# Editing a minibinder against an E. coli RHS repeat protein

The target is an RHS repeat domain-containing protein from Escherichia coli.

Target sequence: KKEHTDGSVTQSQFDAVGRLKTQTDAAGRTTEYSPDVVTGLITRITTPDGRASAFYYNPHSDFPCATEDATGSRKTMTWSRYGQLLSFTNCSGYVTRYDRQLTSATG

Starting binder: RRFNLAARDFTSADELRAEIAAAFEDAEDIDLSGFQRVDPDDYIAAGTFRAAGRDYRLVALAFPDDDTNMLQVRRL

This is the structural model for those sequences.
């Protein structure tokens, strides 16, 4: 277990492999980060008031495919291979699609 | 090295850019072309930036009604 303090009013704690676990602001409010132990991707963030948001990922992707808040409100999204948002579905089921150029950027 | 930015409700690419610049002293080439408002108050961003000679990829979510805010940065 490793802990780092940057000497400011903001303090951070890290787990045994060096991933952020908590961050505490000057008011003493602490946010908890829960990364996947294999991938290191954030799977849950718990706000200072104890509410947690969950983040879901497709295999081999750094971009979340779904989120779920503390009340169970769920949003989903899809991404291009270039990391461009292609669609978003809000918690009411409304789908927005984005018309993207899926080619290499202009040079 | 690992950098975690405070999760905040950002409403523009300029606000998110300022957050990145505050967290990474030498941040440059900040590309937030993937910044997108996805609902009236909800924002998603994907982008890249360069700091201290290294390339980074970021993904950020700001869903204030869900109290869901995330900024994840990965060294490439």
């Amino acid at each position: 277990k490793k802990e780092h303090t940057d000497g400011s009013v903001t303090q951070s704690q890290f787990d045994a492999v060096g991933r952020l676990k908590t961050q505490t602001d000057a008011a003493g409010r602490t946010t908890e980060y829960s990364p996947d132990v294999v991938t290191g991707l954030i799977t849950r963030i718990t706000t200072p008031d104890g509410r947690a948001s969950a983040f879901y990922y497709n295999p081999h992707s750094d971009f979340p495919c779904a989120t779920e808040d503390a009340t169970g409100s769920r949003k989903t999204m899809t991404w291009s291979r270039y990391g461009q948002l292609l669609s978003f579905t809000n918690c009411s089921g409304y789908v927005t699609r984005y018309d993207r150029q899926l080619t290499s950027a202009t040079g | 090295r690992r950098f975690n930015l405070a999760a905040r409700d950002f409403t523009s690419a300029d606000e998110l850019r300022a957050e990145i610049a505050a967290a990474f002293e030498d941040a440059e080439d900040i590309d937030l072309s993937g910044f997108q408002r996805v609902d009236p108050d909800d924002y998603i961003a994907a982008g890249t930036f360069r700091a201290a000679g290294r390339d980074y990829r970021l993904v950020a979510l700001a869903f204030p009604d869900d109290d869901t805010n995330m900024l994840q940065v990965r060294r490439l």

Every structure and binding outcome here comes from prediction, and none has been measured.

## Trial 1: S33A

S33A leaves predicted binding about the same. Binder position 33 sits in a loop, where neither serine nor alanine keeps a steady hold on the target, so removing the hydroxyl probably costs little. The starting binder remains the working design.

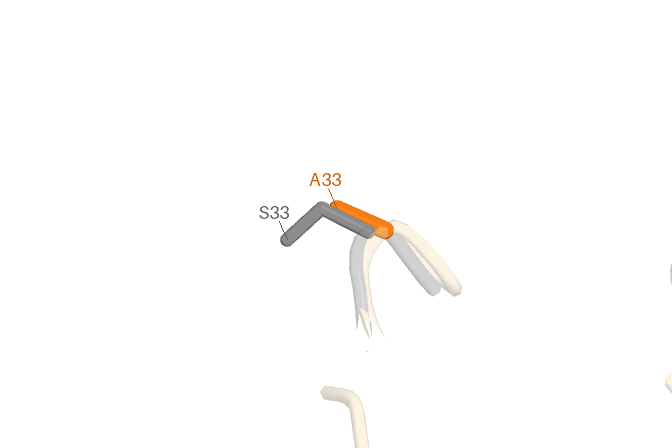
S33A, with no target residue near enough to draw; close-ups show old side chains in gray, new ones in orange and target residues in blue. These views use one predicted model apiece and draw its polar contacts as dashes; the text goes by what most predictions agree on, which may be fewer bonds.

## Trial 2: Q36E

By the score, Q36E is roughly level with the working design. In the binder's first strand, Q36 lies against target L85 and Y98 and hydrogen bonds to target R100. Glutamate has nearly the same shape, keeps the L85 and Y98 contacts, and turns the hydrogen bond into a salt bridge. The charge pair brings no clear benefit, and the edit is not kept.

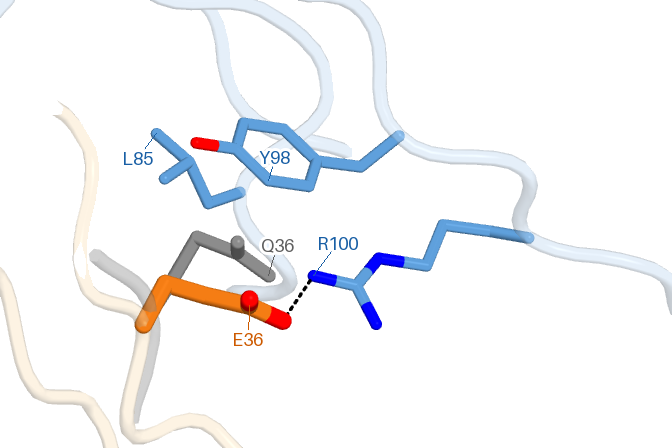
Q36E with target L85, Y98 and R100.

## Trial 3: A46L/V59F/F63L

Predicted binding is weaker with A46L/V59F/F63L. In the binder's second strand, leucine at 46 keeps alanine's contact with target W79 and also reaches target F63 and G83. In the third strand, phenylalanine at 59 meets the same partners as valine: target F63, P64 and W79.

Further along that strand, the binder's own F63 rests against target T67, K75 and F88, whereas leucine only grazes K75. Losing the ring is a plausible cost, though crowding from the two larger side chains could also contribute. All three edits are dropped.

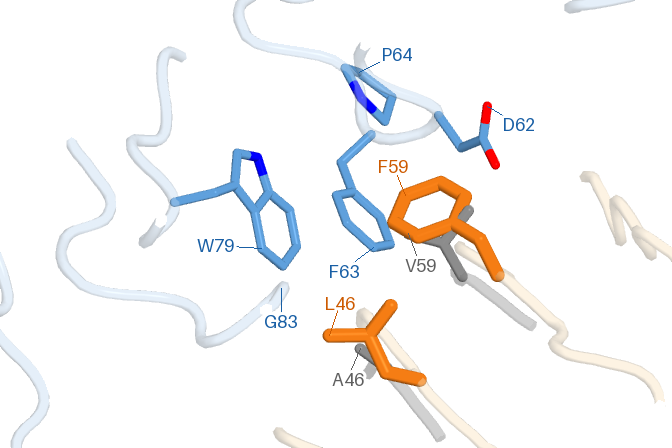
V59F and A46L with target D62, F63, P64, W79 and G83.

## Trial 4: G34S

G34S makes little difference to predicted binding. The binder's loop glycine has no lasting target contact, while serine donates or accepts a hydrogen bond with the backbone of target L85. Elsewhere, binder D39 loses its hydrogen bond to target N90, which may offset the gain. The working design keeps glycine.

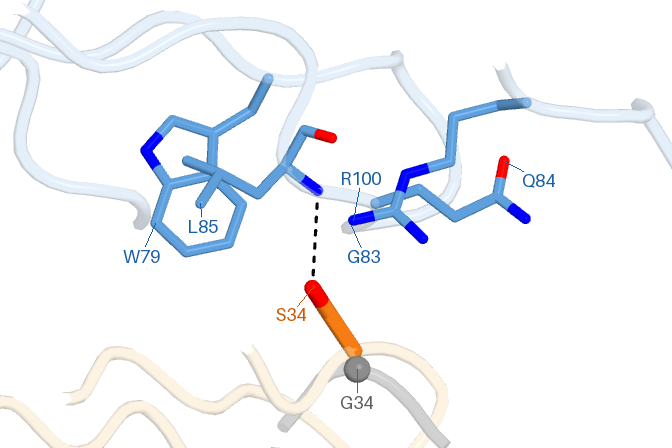
G34S with target W79, G83, Q84, L85 and R100.

## Trial 5: Q36Y/F63Q/D67Q

Q36Y/F63Q/D67Q is predicted to weaken binding. Tyrosine at binder position 36 stays against target L85 and Y98, but trades the hydrogen bond to R100 for one to the L85 backbone. Glutamine at 63 gives up the ring's packing and only brushes target S53, F55 and T67.

In the binder's fourth strand, D67 hydrogen bonds to target T47 and pairs with R51, although it also lies near the like-charged D49. Glutamine removes that repulsion along with both favorable interactions. The losses at 63 and 67 are each plausible causes, and none of the edits is kept.

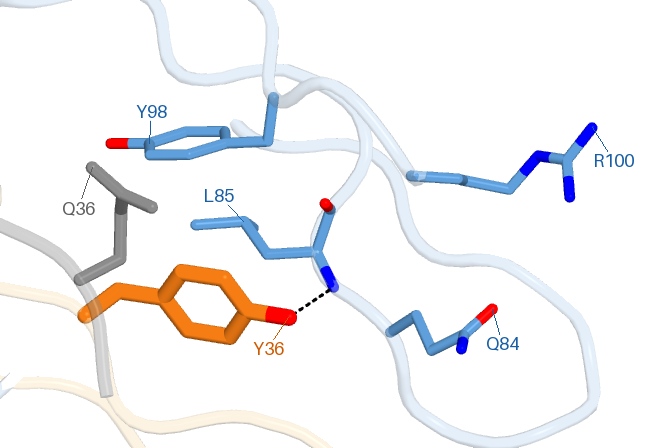
Q36Y with target Q84, L85, Y98 and R100.

## Trial 6: A6P

With A6P, predicted binding is essentially unchanged. Alanine in the binder's N-terminal loop hardly reaches target Q23, while the proline ring settles against both L20 and Q23. Meanwhile, binder I44, A46 and V59 lose contact with target M77, W79 and P64, respectively, perhaps cancelling the benefit. The starting binder is still the working design.

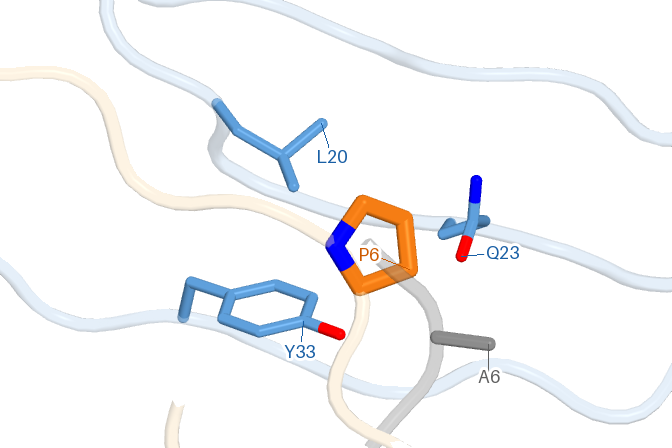
A6P with target L20, Q23 and Y33.

## Trial 7: A6P/A22R/E25P

A6P/A22R/E25P is predicted to strengthen binding. Binder P6 again lies against target L20 and Q23. Position 22, in the binder's first helix, and position 25, in a loop, have no steady target contact before or after editing.

Since A6P alone changes little, the gain seems to need one or both of the other edits, possibly together with P6. Their own contacts do not explain it. Proline could stiffen the loop, and both edits make the binder less negative, but neither idea is tested separately. This variant becomes the working design.

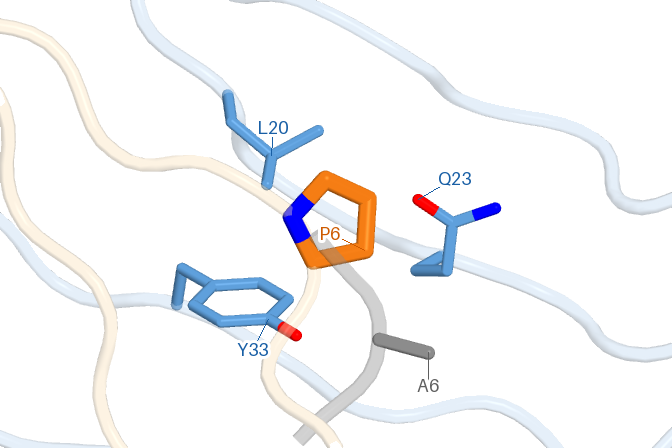
A6P with target L20, Q23 and Y33.

## Trial 8: D42N

Predicted binding is stronger with D42N. Aspartate in the binder's second strand forms a salt bridge with target K75, whereas the neutral asparagine makes only glancing contact. Elsewhere, binder A7 gains contact with target Y33, A46 regains W79, and binder F63 reaches M77. Binder R2 lets go of target T39, L41 and D62.

Binder D66 also pairs with target K75, so the bridge from position 42 may be dispensable, and releasing it may let nearby hydrophobic groups fit better. D42N joins A6P/A22R/E25P in the working design.

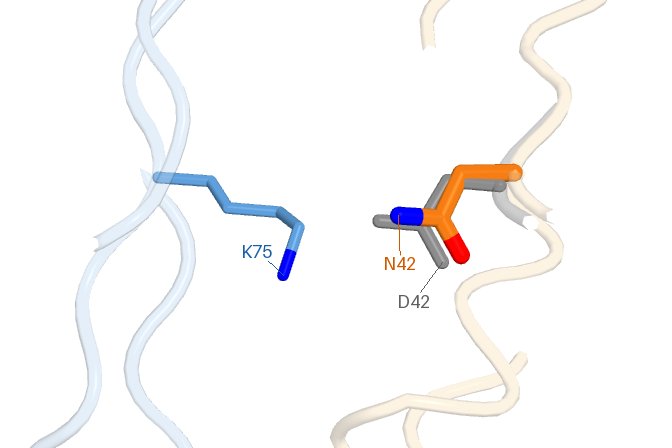
D42N with target K75.

## Trial 9: G34S/D66E/T68V

G34S/D66E/T68V is inferior by the score. Binder S34 again hydrogen bonds to the backbone of target L85. In a binder loop, the longer E66 keeps the salt bridge to target K75 and stays near the like-charged D69, but loses aspartate's hydrogen bond to S73.

In the fourth strand, valine resembles T68 in shape but lacks its hydroxyl, so it keeps target F55 and loses S53. The binder also shifts on the target, and its R57 no longer pairs with target D62. The lost polar contacts may matter, but no single edit can be blamed. The working design stands.

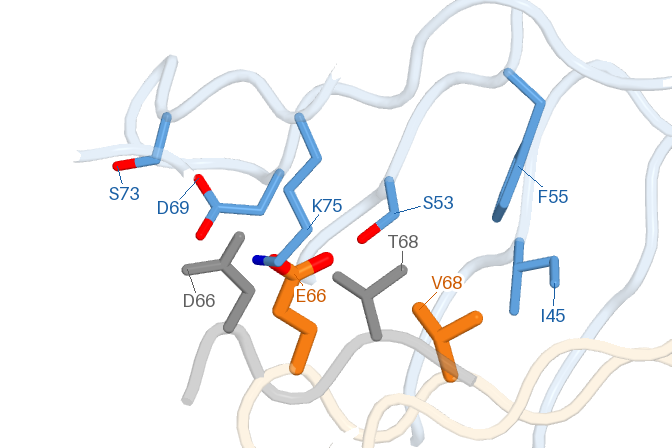
D66E and T68V with target I45, S53, F55, D69, S73 and K75.

## Trial 10: Q36E

On the current working design, Q36E makes predicted binding much weaker. Binder E36 keeps glutamine's contacts with target L85 and Y98 and adds a salt bridge to R100. Farther away, binder A7 leaves target Y33, and binder Q72 and R74 lose hydrogen bonds to target Y57 and the T39 backbone.

The same edit is neutral in the starting binder, and the local contacts do not explain the difference. Its effect apparently depends on the rest of the sequence. Q36 stays.

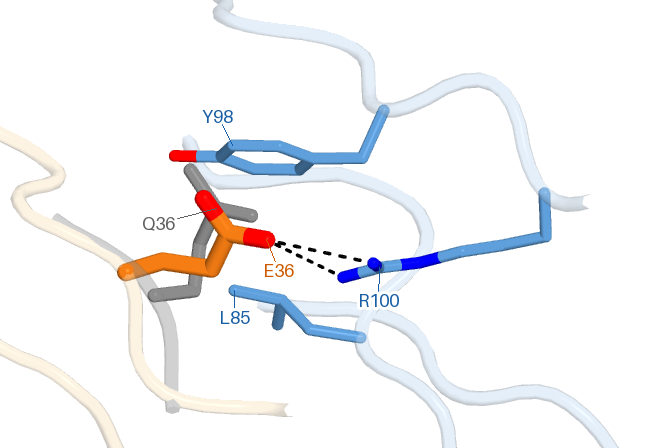
Q36E with target L85, Y98 and R100.

## Trial 11: D39E

D39E is predicted to weaken binding. In the working design, this first-strand aspartate only skims target K75, F88 and N90. Glutamate is just as loosely placed, near F88, N90, Y94 and T96, so the extra length finds no firm partner. Hydrogen bonds from binder D66 to target S73 and from binder Q72 to target Y57 also disappear, suggesting an indirect cost. The edit is dropped.

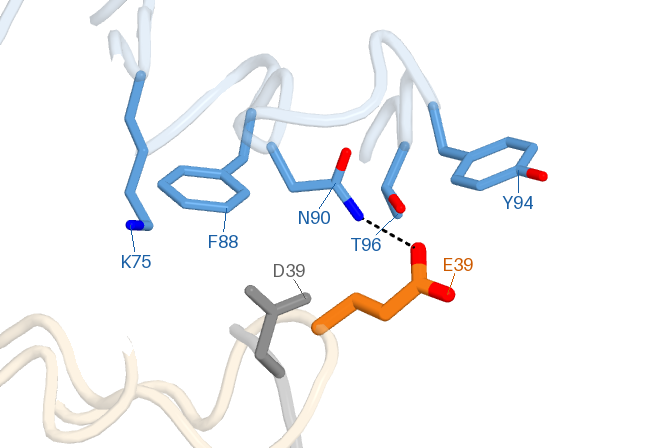
D39E with target K75, F88, N90, Y94 and T96.

## Trial 12: P6A/L61M/F63W

P6A/L61M/F63W is far inferior by the score. Returning binder position 6 to alanine keeps target Q23 but gives up L20. In the third strand, methionine at 61 retains leucine's contacts with target F55 and P64 and adds M77. Tryptophan at 63 keeps target T67 and K75 but loses M77 and F88.

The binder shifts position, and its A7 separates from target Y33. The larger ring may fit poorly where phenylalanine sits, although the other edits could share the blame. None is carried forward.

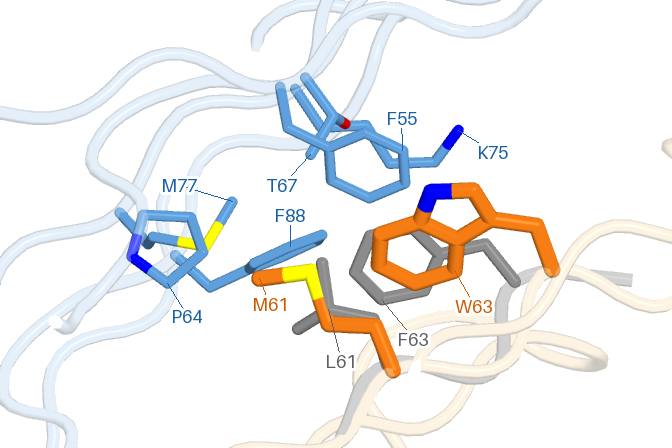
F63W and L61M with target F55, P64, T67, K75, M77 and F88.

## Trial 13: R74L

Predicted binding is much weaker with R74L. In the binder's fourth strand, R74 lies along target L41 and D62, forms a salt bridge with D62 and hydrogen bonds to the T39 backbone. Leucine still touches L41 and D62 but can make neither polar interaction, and binder Q72 also loses its bond to the D62 backbone.

This single edit suggests that the site needs arginine's charged, hydrogen-bonding tip as well as its nonpolar stem. R74 stays.

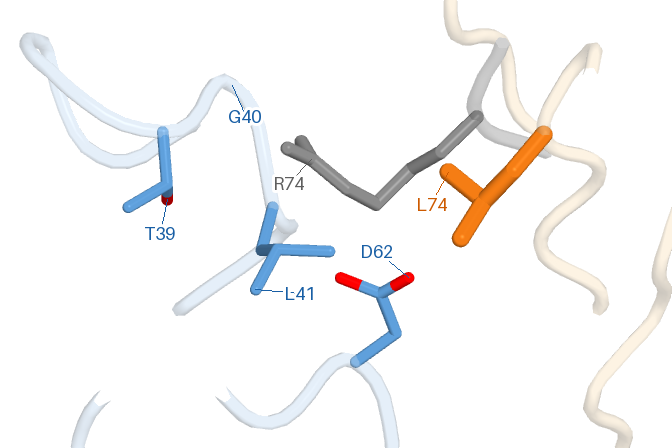
R74L with target T39, G40, L41 and D62.

## Trial 14: F3L/N4D/S33D

F3L/N4D/S33D is predicted to weaken binding. In the binder's N-terminal loop, F3 rests against target R19 while its backbone hydrogen bonds to the backbones of G18 and L20. With leucine, none of these contacts persists. Binder position 4 touches target I42 as either asparagine or aspartate, and binder position 33 still has no steady partner.

Binder P6 and A7 also lose contact with target L20 and Y33. The phenyl ring may help hold this whole segment in place, but the two added negative charges could contribute too. The edits are discarded.

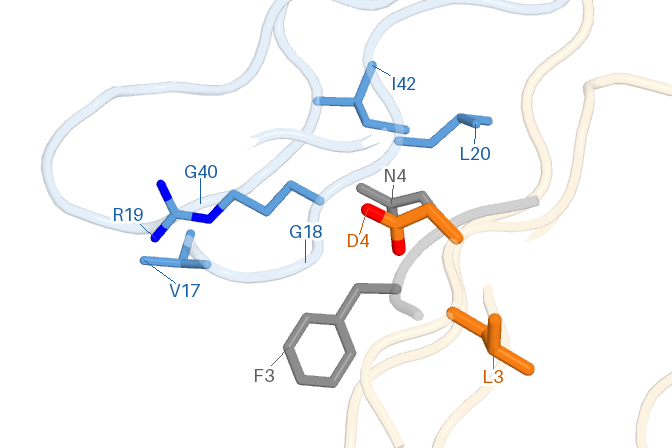
F3L and N4D with target V17, G18, R19, L20, G40 and I42.

## Trial 15: G34S

Added alone to the working design, G34S makes predicted binding much weaker. This time the loop serine, like glycine, finds no steady target contact. Elsewhere, binder R57 loses its salt bridge to target D62, and binder D66 and Q72 lose hydrogen bonds to target S73 and Y57.

Glycine allows backbone shapes that serine disfavors. However, the starting binder tolerates serine, so any such strain would have to depend on context. The edit might also account for some of the loss in trial 9. G34 stays.

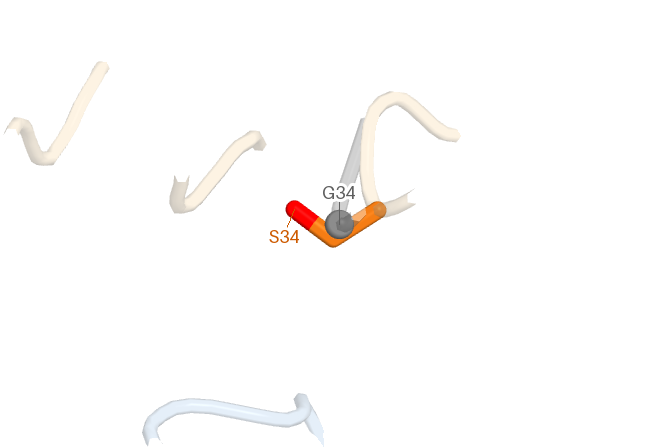
G34S, with no target residue near enough to draw.

## Trial 16: R22Q/F63D/L71V

R22Q/F63D/L71V is predicted to weaken binding greatly. Binder positions 22, in the helix, and 71, in the fourth strand, lack steady target contacts with either side chain. Aspartate at 63 forms a salt bridge with target K75 but abandons the ring's packing against T67, K75, M77 and F88. Binder P6 also comes away from target L20 and Q23.

A small charged group probably suits this largely nonpolar patch poorly, though the other edits could act through the binder's fold. The working design is unchanged.

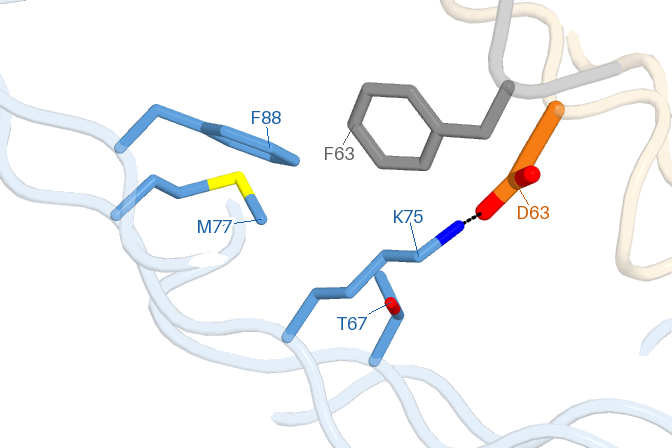
F63D with target T67, K75, M77 and F88.

## The best design and what the target wants

The best design is the one from trial 8, carrying A6P/A22R/E25P/D42N. Its predicted binding is much stronger than that of the starting binder, and its interface is modelled with confidence.

Final binder: RRFNLPARDFTSADELRAEIARAFPDAEDIDLSGFQRVDPDNYIAAGTFRAAGRDYRLVALAFPDDDTNMLQVRRL

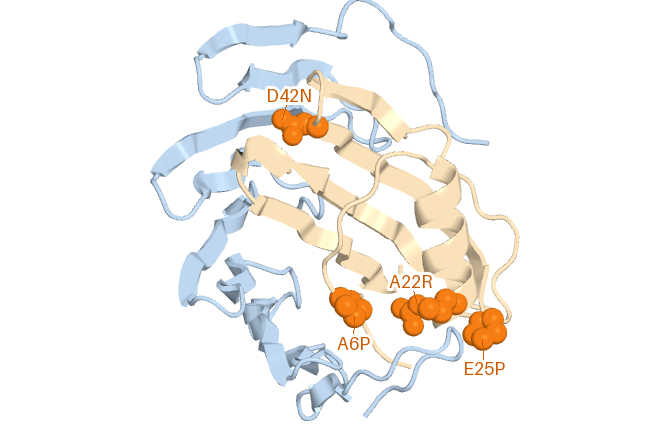
The whole final complex, with the target in pale blue, the binder in pale orange and side chains that differ from the start as orange spheres.

The predictions favor a hydrophobic center on the binder's strands. Binder V38, I44 and A46 cover target W79, L85 and F88, while V59, L61 and M70 cover target I45, F55, F63 and P64. Phenylalanine appears best suited to binder position 63. Every variant replacing it, with leucine, glutamine, tryptophan or aspartate, fares worse, though each carries other edits too.

Around that center, the models favor well-placed polar groups. The clearest case is binder R74, which joins R57 in pairing with target D62. Binder Q72 hydrogen bonds to target Y57 and nearby backbone, T68 offers a hydroxyl to target S53, and D66 reaches target S73 and K75. At the binder's N-terminus, F3, P6 and A7 hold the target's G18, R19, L20, Q23 and Y33.

The predictions also favor neutral side chains at binder positions 36 and 42, glycine at 34 and the shorter aspartate at 39, with R22 and P25 retained as a pair. They argue against stripping the charge from position 74, adding salt bridges for their own sake, and assuming that an edit tolerated in one design will be harmless in the next.